# Minibinder substitutions against a DUF123 domain-containing protein

The target was a DUF123 domain-containing protein from Chlorobiaceae.

Target sequence: MQFRAMQYTIFGQNSRQGSYILLINLDRAIKVAFGKFRKSEPLELQPSHYLYVGSALGSAKGRFPLASRLLRHASRSDSKPPHAIRSALLELFMSWGYRAPASRGDKKLHWHIDFLLDREEAELAHVFIFPGAERIEARLAATLAAMPETTPVADRLGAQDAAAGTHLFRIDKLEPLLPCLEKAMPDLIRQG

Starting binder sequence: MLEKTLLAEMKLRKKGRLYDVQIYKAVDGDDIFLFLRAENIVNGPTRIYEIETQIKKKDEHKIPEVVKLLIKEFQ

Predicted structure:
């Protein structure tokens, strides 16, 4: 009997905007060029778990940047199957008022993380969602960087999405992750 | 979008934490999808697990056994 499992964790109340951490499982070594990062030099990634920090902020009427962004991350290009978590995220965001477009264009790779997530060897296994308008992406990245279990994949990787810092990490042990996030974000934990 | 039918609802423990668990069935042609959805019951962030499996319609009589396997897989 084959089972497919996925998880998501929500720190706070529903919102159309927010920040997030993607937990990506890579089951074999691959070489990935992250767009124009380092003149398109391929980086070799070992099989491991990876963490990416991002945000989808904005309050424009009729927009749902959090849902649009995370559903896009959970998709792949060239008619490749989406990540298994996509249907669960869609149901979650529809329960928050998201209305899916009648048709979708093919995914066009844009963000650095797109190039990893598009690989079939990479699976989006867990999404940590921080709903709200507060700009916490740098705080999340600093929190991950301070963990002894994390190692930056490359200096400034992901920086085209933000002003500074590393937004993509390898993590050697998953068990400390949720307690670490809970400790760093006490106001969000009060929502229980 | 497949219509889901609730099969079971219970509280289960996983690693000392209590979860509200629902198990659903959805039929799509000759495929039957079975889902376990679990939401934690604690102060703190909301944590959701989903576990999915499928069987063929000819095996529908095995659903009670598959439900037990889903629960075991969650725990």
């Amino acid at each position: 009997m084959q089972f497919r499992a996925m998880q998501y964790t929500i720190f706070g109340q529903n919102s159309r905007q927010g920040s997030y951490i993607l937990l990506i499982n890579l089951d074999r070594a691959i070489k990935v060029a992250f767009g124009k990062f380092r003149k398109s030099e391929p980086l070799e990634l070992q099989p491991s778990h990876y963490l990416y920090v991002g945000s989808a902020l904005g309050s424009a009427k009729g927009r749902f940047p959090l849902a649009s962004r995370l559903l896009r991350h959970a998709s792949r290009s060239d008619s490749k199957p989406p990540h298994a978590i996509r249907s669960a995220l869609l149901e979650l965001f529809m329960s928050w008022g998201y209305r899916a477009p009648a048709s979708r264009g093919d995914k066009k790779l844009h963000w650095h993380i797109d190039f990893l997530l598009d690989r079939e060897e990479a699976e989006l296994a867990h999404v940590f969602i921080f709903p709200g308008a507060e700009r916490i992406e740098a705080r999340l990245a600093a929190t991950l960087a301070a963990m002894p279990e994390t190692t930056p994949v490359a200096d400034r990787l992901g920086a085209q999405d933000a002003a500074a810092g590393t937004h993509l990490f390898r993590i050697d042990k998953l068990e400390p992750l949720l307690p670490c996030l809970e400790k760093a974000m006490p106001d969000l934990i009060r929502q229980g | 979008m497949l219509e889901k039918t609730l099969l079971a609802e219970m509280k289960l423990r996983k690693k000392g934490r209590l979860y509200d668990v629902q198990i659903y069935k959805a039929v799509d042609g000759d495929d039957i999808f079975l889902f376990l959805r679990a939401e934690n019951i604690v102060n703190g962030p909301t944590r959701i697990y989903e576990i999915e499996t499928q069987i063929k319609k000819k095996d529908e009589h095995k659903i009670p056994e598959v439900v037990k396997l889903l629960i075991k897989e969650f725990q």

All structures and binding effects described here were computed, and experiments would be needed to confirm them.

## The binder's fourth strand and its surroundings

The first mutant was T46→F/T53→F, and the predicted verdict was a severely impaired binder. In the binder's fourth strand, T46 had formed a backbone hydrogen bond with target I10, while T53 had rested against target M1 and F3 and hydrogen-bonded to the backbone of Q2. The mutant could not be placed reliably on the target. One or both rings may have been too bulky, and phenylalanine also lacks threonine's hydroxyl.

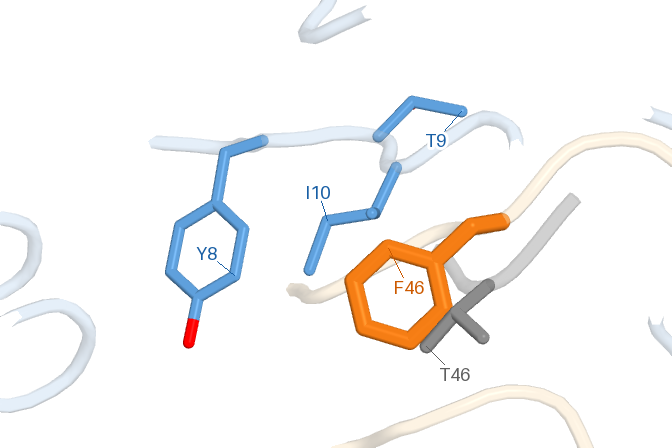
T46→F laid onto the earlier design's pose near target Y8, T9 and I10, with the old side chain gray, the new one orange and target residues blue. Here and below, any dashes link polar atoms that lie close in one sampled model; the discussion ignores those that don't recur across predictions.

Relative to the starting design, N43→H/E73→D was predicted to be highly detrimental to binding. Binder loop residue N43 had only grazed target G192, and E73, in the binder's helix, had leaned on target F3. No dependable complex emerged, so the contacts could not show which substitution was responsible.

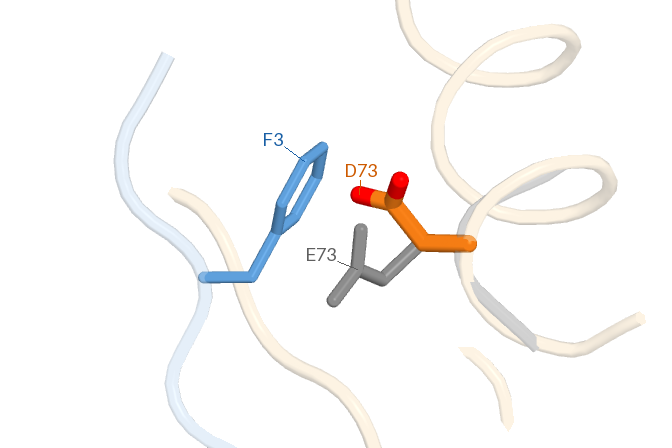
E73→D laid onto the earlier design's pose, beside target F3.

In the modelled complex, E50→I was a strongly affinity-enhancing change. On the binder's fourth strand, E50 had touched target M6 but held its negative charge close to target E91. Isoleucine kept the backbone hydrogen bond and packing with M6 and reached A88 in a target helix, while binder E52 also gained contact with M6. The benefit probably came from replacing charge repulsion with nonpolar packing. This mutant became the best design so far.

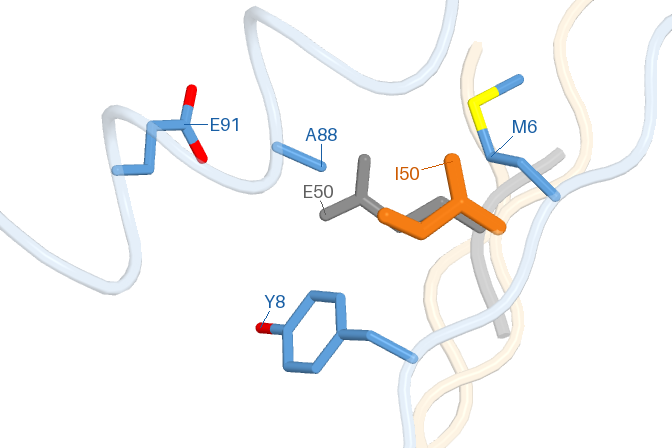
E50→I among target M6, Y8, A88 and E91.

## The binder's helix and N-terminus

V66→A looked, in the predictions, like neither a better nor a worse binder than the best design so far. This helix position still touched target M1 as alanine. Binder L69 also met that methionine, perhaps compensating for the smaller side chain, while binder E52 lost contact with target M6. Valine was retained.

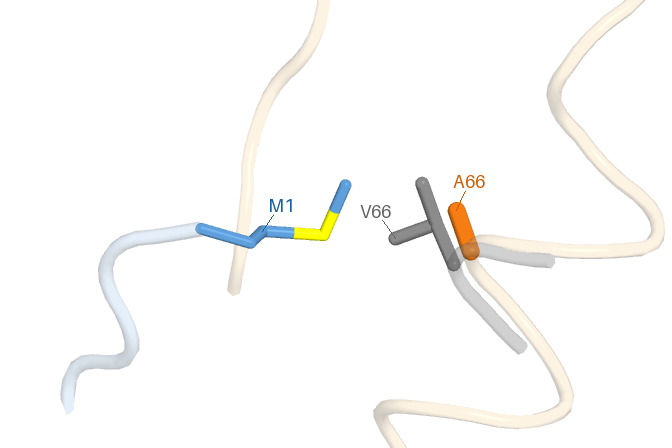
V66→A beside target M1.

For this binder, M1→A was computed to be binding-neutral. The binder's own first residue had lain against target M94, and alanine made no lasting contact in its place. That interaction appeared dispensable, but the substitution was not carried forward.

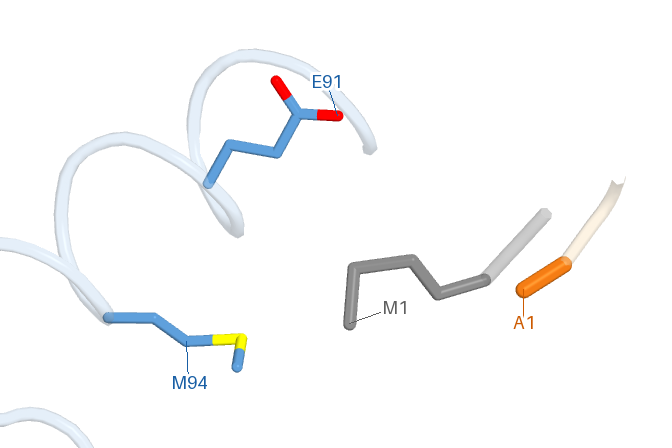
Binder M1→A near target E91 and M94.

For L69→F, the predicted verdict was an equivalent binder. Leucine in the binder's helix had only brushed target M1 and F3, whereas phenylalanine settled against both. The extra nonpolar contact brought no evident advantage, and leucine stayed.

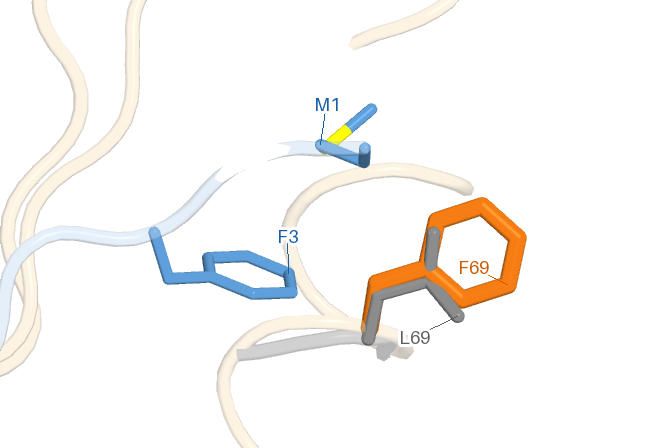
L69→F with target M1 and F3.

## The middle of the paired strands

Relative to the best design so far, R37→E/I50→V was expected to be very detrimental to binding. On the binder's third strand, R37 had hydrogen-bonded to target Y8; glutamate lost that bond and brought a negative charge near target E91. Binder V50 kept the same partners as isoleucine. Elsewhere, binder R47 shifted from target L178 to E182 and binder Y49 gained a hydrogen bond to target Q7, while binder P45 and E52 lost contact with target E182 and M6, respectively. Repulsion from E91 was a plausible cause, although neither substitution was tested alone.

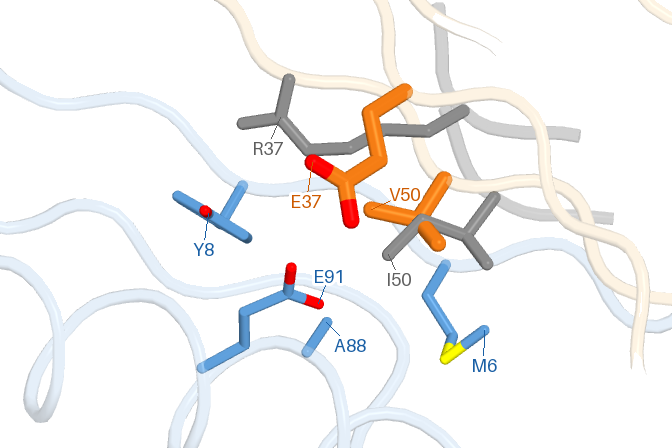
R37→E/I50→V near target M6, Y8, A88 and E91.

In the modelled complex, I48→N/Y49→T was a strongly affinity-reducing change. On the binder's fourth strand, N48 preserved the backbone hydrogen bond and packing with target Y8, and T49 hydrogen-bonded to target Q7 where tyrosine had lain against it. Binder R37 lost its bond to Y8, and binder P45 and R47 parted from target E182 and L178, respectively. Small polar side chains may have covered this stretch poorly, and asparagine is also less suited to a strand than isoleucine.

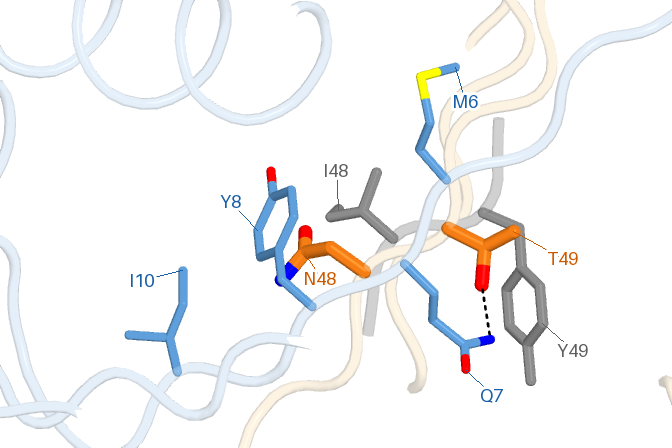
I48→N/Y49→T opposite target M6, Q7, Y8 and I10.

## Around the target's N-terminal residues

E73→D alone looked no better and no worse in predicted binding than the best design so far. The shorter acid still reached target F3 from the binder's helix. Binder L69 gained contact with F3, and binder R37 lost its bond to target Y8. This cast suspicion on N43→H in the earlier double mutant, although that mutant had also lacked I50. Glutamate was kept.

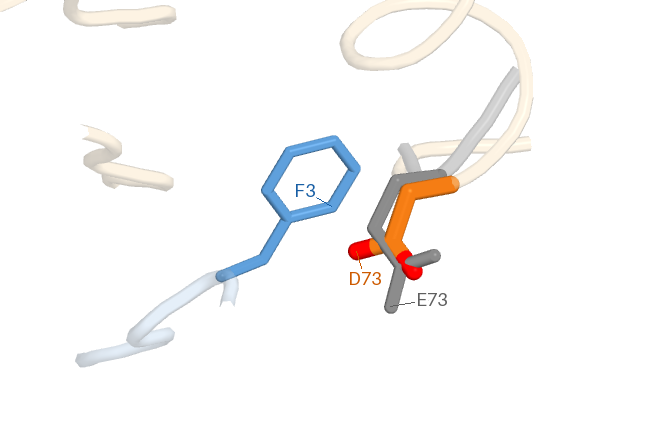
E73→D beside target F3.

I50→L was predicted to be binding-neutral. Leucine maintained the backbone hydrogen bond to target M6 and the contacts with M6 and A88, and it also touched target Y8. Either aliphatic side chain seemed to suit this patch, consistent with the value of an uncharged residue near target E91. Isoleucine remained in place.

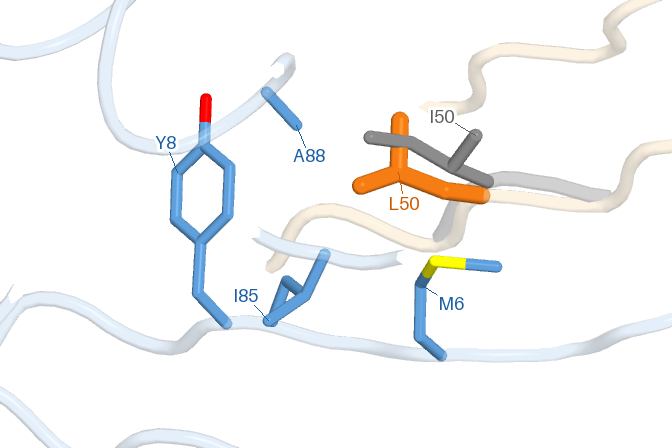
I50→L among target M6, Y8, I85 and A88.

The computed verdict on V66→I was an equivalent binder. Isoleucine touched target M1 just as valine and alanine had, suggesting that this helix position tolerated a range of nonpolar sizes. The substitution was not adopted.

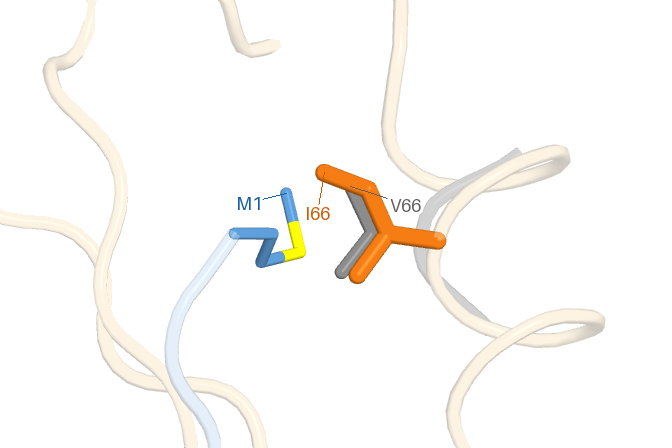
V66→I beside target M1.

Compared with the best design so far, I51→K was predicted to be highly detrimental to binding. Isoleucine on the binder's fourth strand had sat against target F3, whereas lysine contacted target A5 instead. Because binder T53, L70 and E73 also gathered around F3, the substitution probably disrupted a largely hydrophobic cluster and placed a charge beside it.

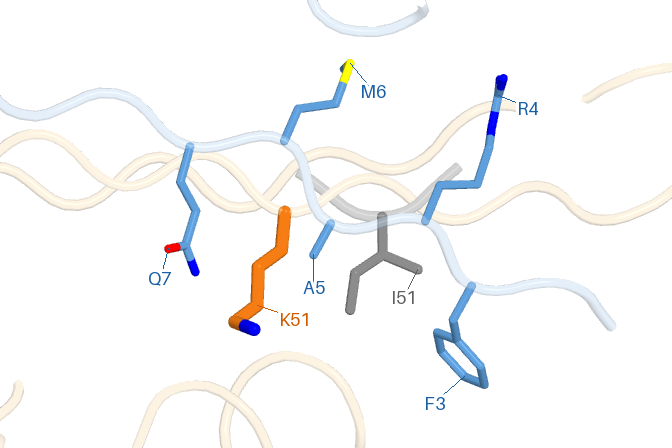
I51→K alongside target F3, R4, A5, M6 and Q7.

In the modelled complex, E52→S/V66→L was an affinity-reducing change. Binder strand residue E52 had formed a salt bridge with target R4 and lain against both R4 and M6. Serine kept only the backbone hydrogen bond to R4, while binder L66 still touched target M1. Given the tolerance seen at position 66, losing the glutamate's interactions was the likelier cause, though leucine was never tested there alone.

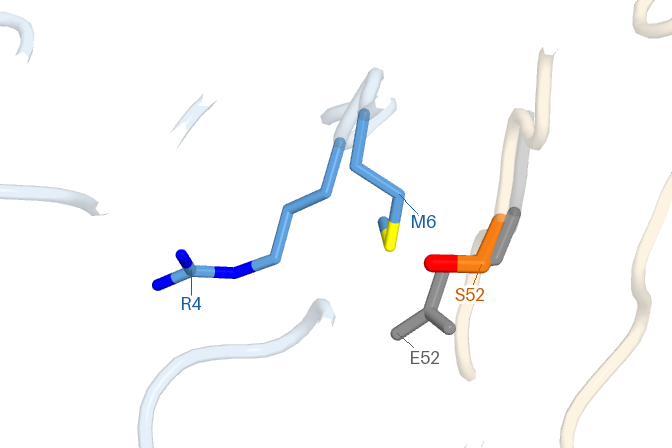
E52→S with target R4 and M6.

## The strand opposite target Q7 to G12

I48→V/Y49→I looked, in the predictions, like a better binder than the best design so far. Binder V48 retained the backbone hydrogen bond and packing with target Y8, and binder I49 took over the tyrosine's contact with target Q7. Binder R47 gained a hydrogen bond to Q7. The contacts changed too little to explain the result fully. Unlike the asparagine and threonine tried earlier, both new residues were nonpolar, and their β-branched shapes may have steadied the strand. They were carried forward together.

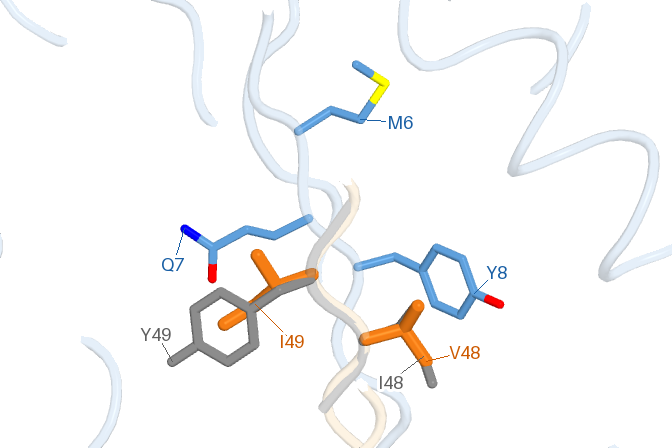
I48→V/Y49→I opposite target M6, Q7 and Y8.

On that background, P45→I was predicted to help binding. At the start of the binder's fourth strand, isoleucine touched target F11, E182 and I189, as proline had. Binder G44 gained a backbone hydrogen bond with target G12, binder T46 settled against target I10, and binder R47 exchanged its bond to target Q7 for a salt bridge with E182. Proline constrains the backbone, so replacing it plausibly let the strands pair further while preserving nonpolar contact. The substitution was kept.

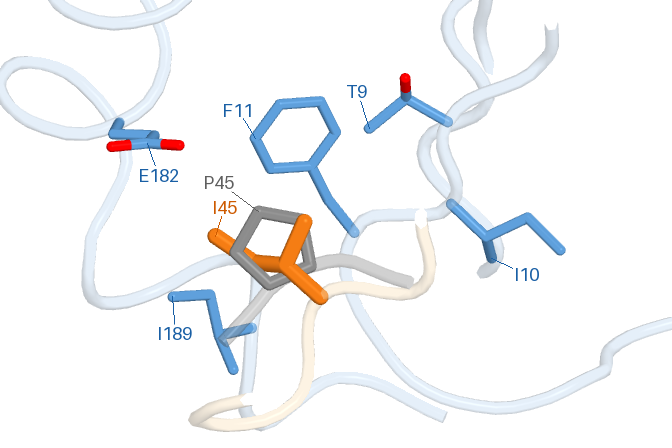
P45→I among target T9, I10, F11, E182 and I189.

## The whole interface

The best design overall carried P45→I/I48→V/Y49→I/E50→I. It was predicted to bind far better than the starting design, and its interface was modelled with confidence.

Final binder sequence: MLEKTLLAEMKLRKKGRLYDVQIYKAVDGDDIFLFLRAENIVNGITRVIIIETQIKKKDEHKIPEVVKLLIKEFQ

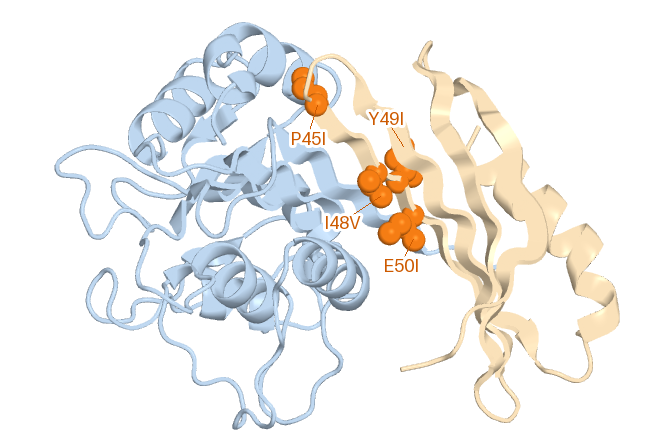
The final complex, with the target pale blue, the binder pale orange and the side chains that differ from the start shown as orange spheres.

The predictions favored a binder strand paired with the target's N-terminal strand, with backbone hydrogen bonds from binder G44, T46, V48, I50 and E52 to target G12, I10, Y8, M6 and R4, respectively. Along it, they preferred isoleucine over proline at 45, valine and isoleucine together at 48 and 49, isoleucine or leucine at 50, and isoleucine at 51 against target F3.

Polar side chains flanked these positions in the favored design. Binder K4, R47 and E52 formed salt bridges with target E91, E182 and R4, respectively, while binder R37 and T53 hydrogen-bonded to target Y8 and the Q2 backbone. Single substitutions at binder positions 1, 66, 69 and 73 made little predicted difference.

The predictions argued against an acidic side chain near target E91 and against lysine at binder position 51. On evidence from double mutants only, they also disfavored phenylalanines at 46 and 53, small polar residues at 48 and 49, serine at 52 and possibly histidine at 43.